Researcher: The binder covers a patch of helices and adjoining loops, with greasy side chains bordered by charged ones. The target is a co-chaperone DjlA N-terminal domain-containing protein from Alphaproteobacteria, possibly just one domain of it.

Target sequence: MLDRLLKLLQGDPQTAAEEPHFSVAVLLVEAGLMQGDFTEDERAMTARLLSRRFALSPDEAAELITRAEVRARSTAQYFPFTNSLNNSMSIDDKIEVVEMLWRIAYVDGVLDPFEDQLIRQVGGLLHVPDRERMLARKRVLGS

Starting minibinder sequence: SGFLKGVRFSNAEQSIILKLYKFYRAIEKAYERSADSGNSEIDRILRELKELFQEMLRVIQRQ

Folding the sequences together gives this model.
């Protein structure tokens, strides 16, 4: 009971789980974890993408990623996070999120087929058309 | 063709498969760093797990 009151006064992490910043961070960390660990290169790319998209300081991005990593390791479901983004983002914003997922997947130059499947599944839940998902991939490979 | 011929996975099962794959990859990387790296029996088991996950992915992709 007292612990729940303290969480309320401090801004409960559960409330933060429905913010667009956190939902994007969880999805990016999910992509980074697909090969078994979240490497320093993947962490750095994730921080750069979040900082650029949401105007976060390095400390804010690092804290967000730490919280997102805890959540990503403890859940098997993408729907709460994609649902959050569907309620708060335009189609163009969601295409950008899919592009970010591709950037994480290719950070080490090699795509794991299960990363491809993750991005396909998340893209579908975000209602991003297959064509746009694949064009986003081409933009990543062409840059 | 494959030992999962005719199998279909629901969306929930697909998500669980992705989660299990992450655990398999984490175990594989921990093993590669361990003193037991190069153990022929463990190498075989990991290869069989890899083949299992590859077949599950092929099933998902056909759906």
């Amino acid at each position: 009971m007292l612990d729940r009151l303290l969480k309320l006064l401090q801004g409960d992490p559960q409330t933060a789980a429905e913010e667009p910043h956190f939902s994007v961070a969880v999805l990016l960390v999910e992509a980074g974890l697909m090969q078994g660990d979240f490497t320093e290169d993947e962490r750095a790319m994730t921080a750069r993408l979040l900082s650029r998209r949401f105007a976060l300081s390095p400390d804010e991005a690092a804290e967000l990623i730490t919280r997102a990593e805890v959540r990503a390791r403890s859940t098997a479901q993408y729907f709460p996070f994609t649902n959050s983004l569907n309620n708060s983002m335009s189609i163009d914003d969601k295409i950008e999120v899919v592009e970010m997922l591709w950037r994480i997947a290719y950070v080490d130059g090699v795509l794991d087929p299960f990363e491809d499947q993750l991005i396909r599944q998340v893209g579908g839940l975000l209602h991003v058309p297959d064509r746009e998902r694949m064009l986003a991939r081409k933009r990543v490979l062409g840059s | 063709s494959g030992f999962l011929k005719g199998v279909r996975f629901s969306n929930a099962e697909q998500s669980i498969i992705l989660k299990l794959y992450k655990f398999y990859r984490a175990i594989e990387k921990a093993y590669e760093r361990s003193a037991d790296s190069g153990n022929s029996e463990i190498d075989r088991i990991l290869r069989e797990l890899k083949e299992l996950f590859q077949e599950m992915l092929r099933v998902i992709q056909r759906q």

How do they fit together?

Modeller: The structures and binding effects here all come from computation, not measurement. The binder's first helix lays Leu18 and Tyr21 against the target's Phe114, while Lys22, Arg25, Lys29 and Arg33 reach the target's Glu30, Asp112 and Asp37. Its second helix adds Phe53, Leu57 and Ile60 around the target's Pro113, Phe114 and Gln117. Each trial mutates the binder and is compared with the running best.

Researcher: What does lysine 22 to arginine do, in the first helix?

Modeller: It outperforms the starting design in silico and becomes the running best. Arg22 keeps the salt bridge to the target's Glu30 and the packing on Leu33, and trades contact with Met34 for a hydrogen bond to the backbone of Ala72. Arginine's broad, charged tip can serve several partners at once, which may outweigh the binder's Arg33 losing its salt bridge.

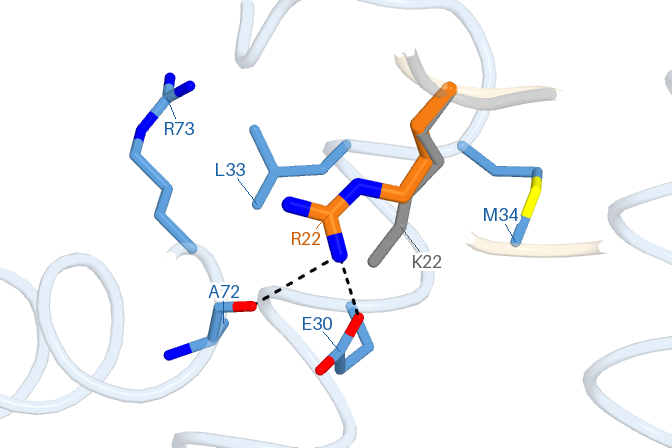
Lysine 22 to arginine near Glu30, Leu33 and Ala72, with the old side chain gray, the new one orange and target residues blue. The close-ups each come from a single predicted structure, whose polar contacts are dashed; the text counts only contacts that most of the models share.

Researcher: And lysine 19 to tryptophan, one turn earlier?

Modeller: It performs about the same in silico, so it is not kept. Lys19 hydrogen-bonds to the backbone of the target's Thr75, whereas the large ring rests on Leu5, Leu8 and Ala76. The binder's Asn11 also loses a hydrogen bond to the target's Gln121, so gains and losses may cancel.

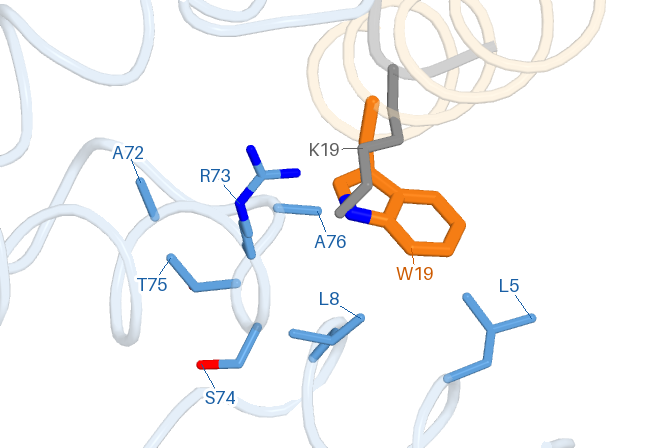
Lysine 19 to tryptophan beside the target's Leu5, Leu8, Thr75 and Ala76.

Researcher: What about leucine 57 to tyrosine, in the second helix?

Modeller: By the model, that variant is less likely to bind. Tyr57 stays on the target's Pro113 and Phe114, leaves Gln117 and hydrogen-bonds to Asp116. Some contacts form elsewhere, but the binder's Lys29 loses its salt bridge to the target's Asp37. The bulkier ring may shift how the helices sit.

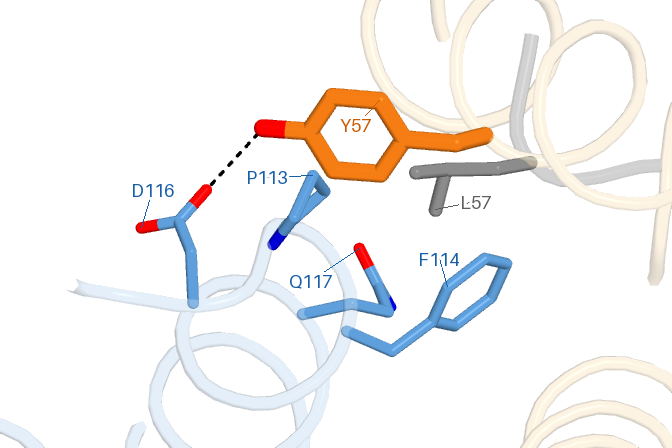
Leucine 57 to tyrosine with the target's Pro113, Phe114, Asp116 and Gln117.

Researcher: Take leucine 18 to lysine, tyrosine 21 to histidine, arginine 25 to alanine and phenylalanine 53 to tyrosine together.

Modeller: They underperform badly in silico, and the binder cannot be placed reliably. Three of the original residues lie against the target's Phe114, and Tyr21 and Arg25 both bond to its Asp112. Putting charge into the greasy centre while removing a salt bridge is plausibly costly, though no mutation is isolated.

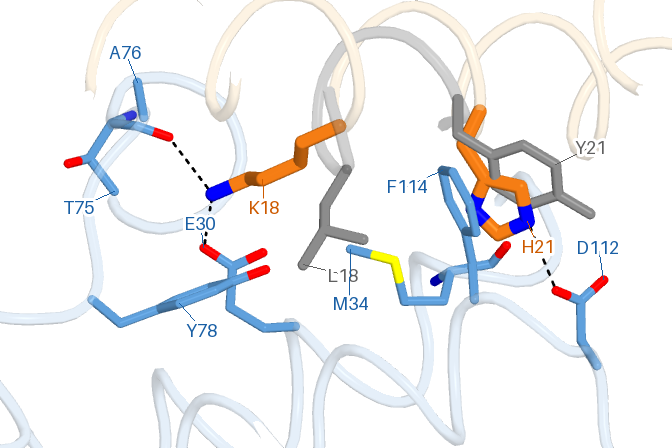
Leucine 18 to lysine and tyrosine 21 to histidine near the target's Met34, Tyr78, Asp112 and Phe114.

Researcher: How does lysine 19 to arginine fare with leucine 57 to histidine?

Modeller: The model makes this pair far less likely to bind. Arg19 lies on the target's Ala76 without the bond to Thr75, and His57 keeps Pro113 and Phe114 but not Gln117. The binder's Lys29 also lets go of the target's Gln35 and Asp37. A polar ring may suit the greasy site at 57 poorly, but either mutation could be responsible.

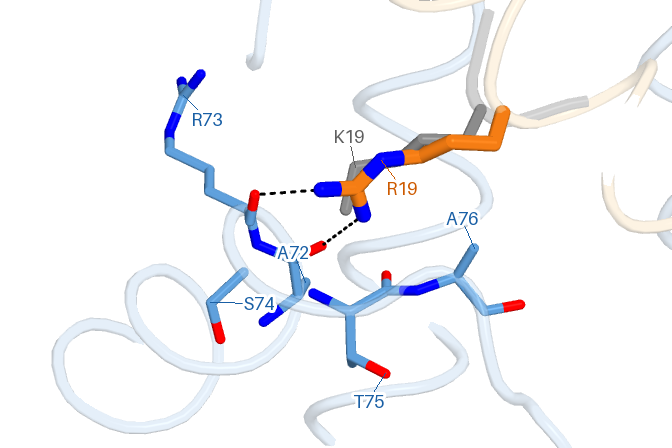
Lysine 19 to arginine beside the target's Thr75 and Ala76.

Researcher: Suppose we combine isoleucine 16 to leucine with lysine 19 to glutamate.

Modeller: That underperforms in silico. Ile16 only grazes the target's Ala76, and Leu16 has no lasting contact. Glu19 rests on Ala76 but cannot donate lysine's hydrogen bond. The binder's Arg22 and Lys29 lose their salt bridges, although Arg33 regains one. Added negative charge may be unwelcome against this acidic border.

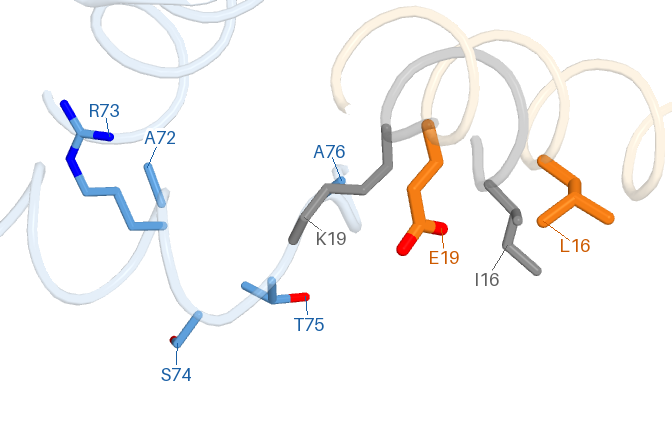
Lysine 19 to glutamate and isoleucine 16 to leucine near the target's Thr75 and Ala76.

Researcher: What comes of isoleucine 17 to valine, leucine 18 to valine, lysine 29 to arginine and phenylalanine 53 to lysine?

Modeller: Binding becomes much less likely, by the model, which finds no dependable arrangement. Ile17 only brushes the target's Phe114, but Leu18 sits among Tyr78, Phe114, Gln117 and Leu118. A shorter valine there and a charge at 53 could both weaken the hydrophobic packing. The effect of Arg29 cannot be separated out.

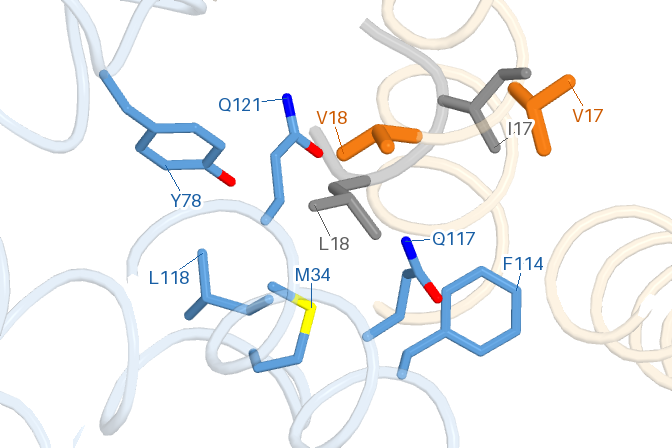
Leucine 18 to valine and isoleucine 17 to valine, laid onto the earlier design's pose near the target's Tyr78, Phe114 and Leu118.

Researcher: And serine 15 to glutamate, leucine 18 to phenylalanine, alanine 26 to isoleucine and leucine 57 to tyrosine?

Modeller: In silico, this set underperforms by a wide margin. Glu15 adds the target's Gln77 and the backbone of Tyr78, Phe18 adds Met34, and Ile26 and Tyr57 keep their predecessors' partners. However, the binder's Arg22 loses its bond to Ala72, and Lys29 its bridge to Asp37. The local contacts do not explain the drop, though Tyr57 is already unfavorable alone.

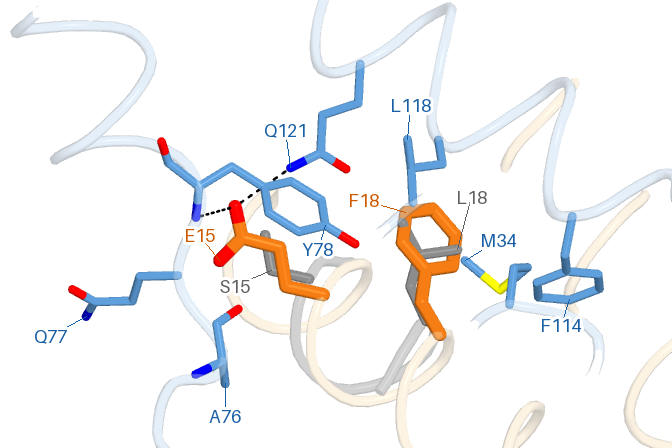
Leucine 18 to phenylalanine and serine 15 to glutamate with the target's Met34, Gln77, Tyr78 and Phe114.

Researcher: What happens with isoleucine 16 to leucine, leucine 18 to proline, arginine 22 to phenylalanine and isoleucine 60 to alanine?

Modeller: The variant is far less likely to bind, by the model, and its position is uncertain. Proline tends to break helices, and here it falls at the centre of the interface. Phenylalanine cannot make Arg22's polar bonds, and alanine has less reach toward the target's Gln117. Any of these could contribute.

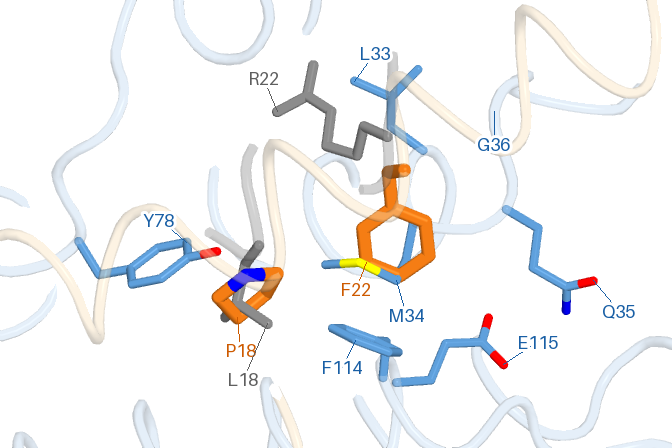
Arginine 22 to phenylalanine and leucine 18 to proline, laid onto the earlier design's pose near the target's Leu33, Met34, Tyr78 and Phe114.

Researcher: Consider glutamine 14 to serine, serine 15 to phenylalanine, arginine 22 to phenylalanine and arginine 25 to alanine.

Modeller: These underperform heavily in silico. Ser14 hardly reaches the target, and Phe15 lies on its Tyr78, Gln121 and Leu125 without serine's hydrogen bond. Phe22 and Ala25 give up the salt bridges to Glu30 and Asp112, and the binder's Leu18 comes away from Tyr78 and Phe114. The new greasy contacts apparently cannot replace all that.

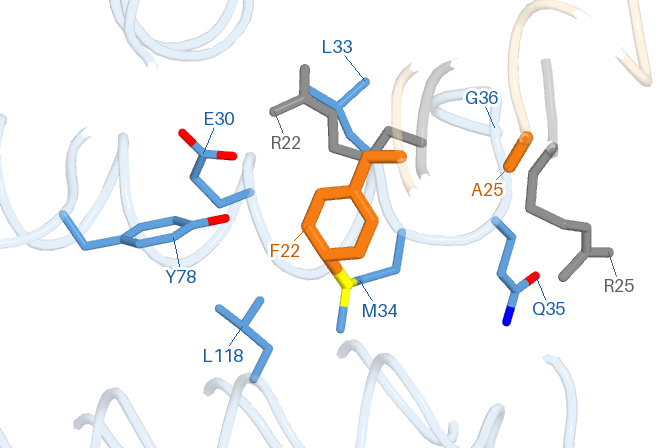
Arginine 22 to phenylalanine and arginine 25 to alanine near the target's Glu30, Met34 and Gln35.

Researcher: How about tyrosine 21 to phenylalanine with alanine 26 to glutamate?

Modeller: The pair is less likely to bind, by the model. Phe21 still meets the target's Met34 and Phe114, but lacks the hydroxyl that bonds to Asp112. Glu26 forms a salt bridge with the target's Arg73, and the binder's Arg33 regains Asp37, yet Lys29 loses both its polar links and Leu18 leaves Phe114. New salt bridges need not bring a net gain.

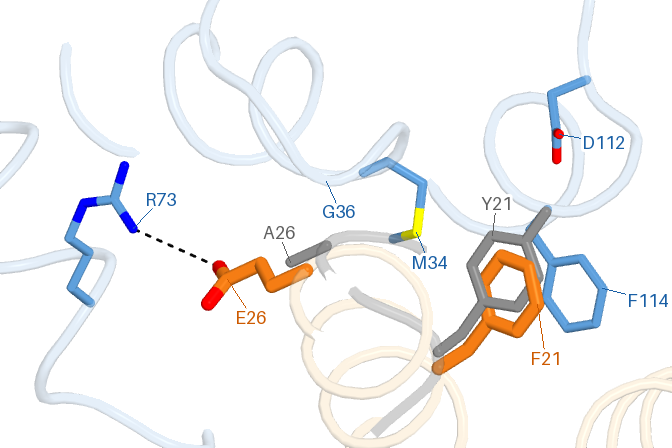
Tyrosine 21 to phenylalanine and alanine 26 to glutamate with the target's Arg73, Asp112 and Phe114.

Researcher: And arginine 25 to leucine with alanine 26 to phenylalanine?

Modeller: A large drop follows in the modelled likelihood of binding. Leu25 touches the target's Gly36 but cannot pair with Asp112, and Phe26 finds no stable partner. The binder's Tyr21 also loses Asp112, and Leu18 loses Phe114. This polar edge seems a poor home for greasy bulk.

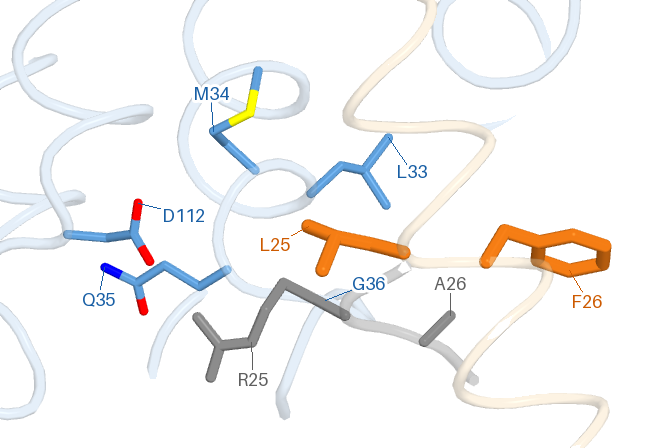
Arginine 25 to leucine and alanine 26 to phenylalanine near the target's Gln35, Gly36 and Asp112.

Researcher: What do lysine 19 to tyrosine and isoleucine 60 to methionine do?

Modeller: Together they outperform the running best in silico and replace it, with Arg22 retained. Tyr19 exchanges a hydrogen bond for packing on the target's Leu8, Thr75 and Ala76. Flexible Met60 stays on Gln117, and the binder's Gln61 gains a backbone hydrogen bond to the target's Arg120. Since tryptophan at 19 brings no gain, a ring alone may not be the explanation, and the credit cannot be divided.

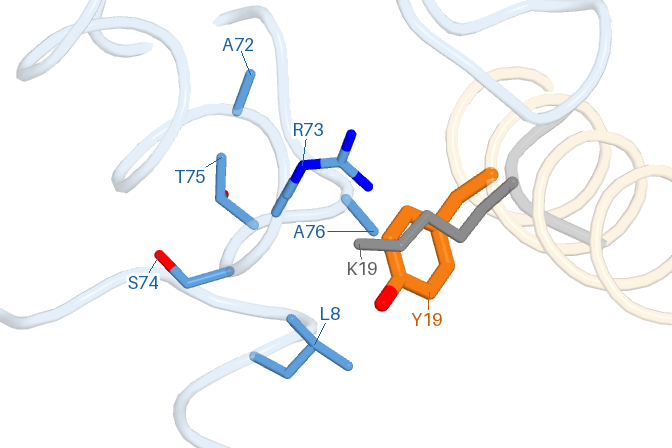
Lysine 19 to tyrosine beside the target's Leu8, Thr75 and Ala76.

Researcher: Take serine 15 to alanine, leucine 57 to phenylalanine, methionine 60 to glutamine and glutamine 63 to alanine.

Modeller: That design is much less likely to bind, by the model, with no trustworthy placement. Ser15 sits against the target's Tyr78, Leu57 and Met60 against Gln117, and Gln63 just skims Arg120. Another ring at 57 and a polar residue at 60 may unsettle the second helix's packing, but that is an inference.

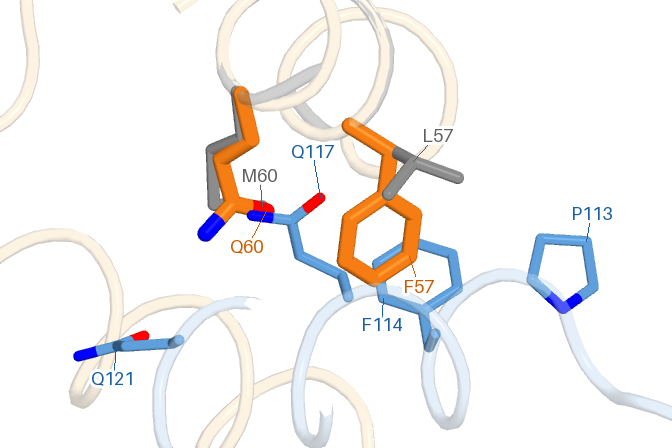
Leucine 57 to phenylalanine and methionine 60 to glutamine, laid onto the earlier design's pose near the target's Pro113, Phe114 and Gln117.

Researcher: What of alanine 26 to glutamine, with glutamine 63 to tryptophan at the binder's tail?

Modeller: It underperforms in silico. Gln26 adds a hydrogen bond to the backbone of the target's Gly36, while Trp63, like the glutamine, scarcely meets Arg120. These contacts leave the decline unexplained.

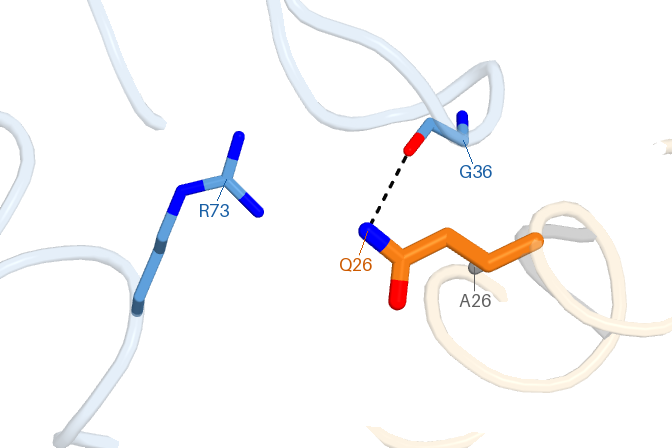
Alanine 26 to glutamine near the target's Gly36 and Arg73.

Researcher: How do leucine 18 to phenylalanine, phenylalanine 23 to glutamate, glutamate 32 to alanine and glutamate 48 to alanine fare?

Modeller: By the model this variant is more likely to bind, and all four mutations join the running best. Phe18 keeps the target's Tyr78, Gln117 and Leu118 and adds Met34, Phe114 and Gln121. The binder's Met60 also reaches Phe114, although Leu57 leaves Gln117 and Gln61 leaves Arg120. The other mutated positions make no lasting target contact, so fuller packing at 18 is a plausible cause. It is not isolated, however, and Phe18 also appears in an earlier set that underperforms.

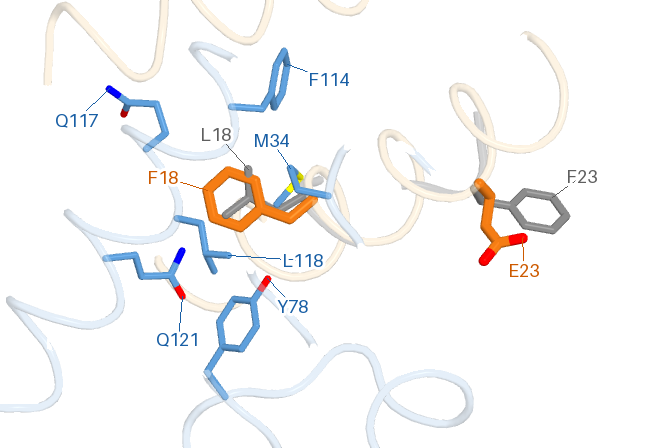
Leucine 18 to phenylalanine and phenylalanine 23 to glutamate, with the target's Met34, Tyr78, Phe114 and Leu118.

Researcher: And alanine 12 to glutamate with glutamate 55 to aspartate?

Modeller: The predicted likelihood of binding is essentially unchanged, and the running best stays. Neither position holds a contact with the target before or after, which fits the lack of effect.

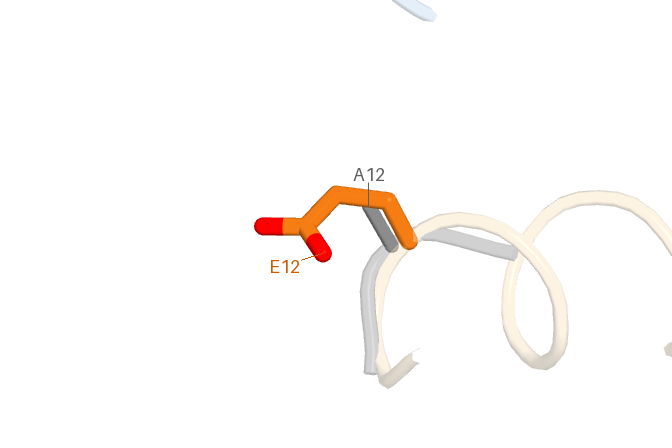
Alanine 12 to glutamate, with no target residue close enough to be drawn.

Researcher: Which design comes out best overall?

Modeller: The one carrying Phe18, Tyr19, Arg22, Glu23, Ala32, Ala48 and Met60. It far outperforms the start in silico, and its interface is predicted with confidence.

Final sequence: SGFLKGVRFSNAEQSIIFYLYREYRAIEKAYARSADSGNSEIDRILRALKELFQEMLRVMQRQ

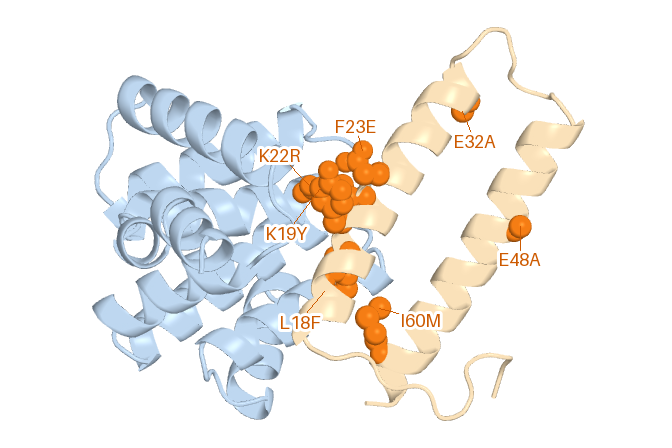
The whole final complex, with the target pale blue, the binder pale orange and side chains that differ from the start as orange spheres.

Researcher: So what does this target want from a binder?

Modeller: The predictions favor a hydrophobic centre around the target's Phe114, supplied by the binder's Phe18, Tyr21, Phe53, Leu57 and Met60, with Tyr19 resting on the target's Thr75 and Ala76.

Around that centre they favor hydrogen-bond donors and positive charge. The binder's Tyr21 and Arg25 hold the target's Asp112, Lys29 holds Gln35 and Asp37, and Gln14 and Ser15 bond to Gln121. Arg22 bonds to the backbone of Ala72, though its bridge to Glu30 is absent from the final model.

They disfavor tyrosine at binder position 57. On weaker evidence, from combined mutations, they also disfavor other rings at 57, a short, charged or helix-breaking residue at 18, anything larger than alanine at 26, and removing the positive charge at 22 or 25.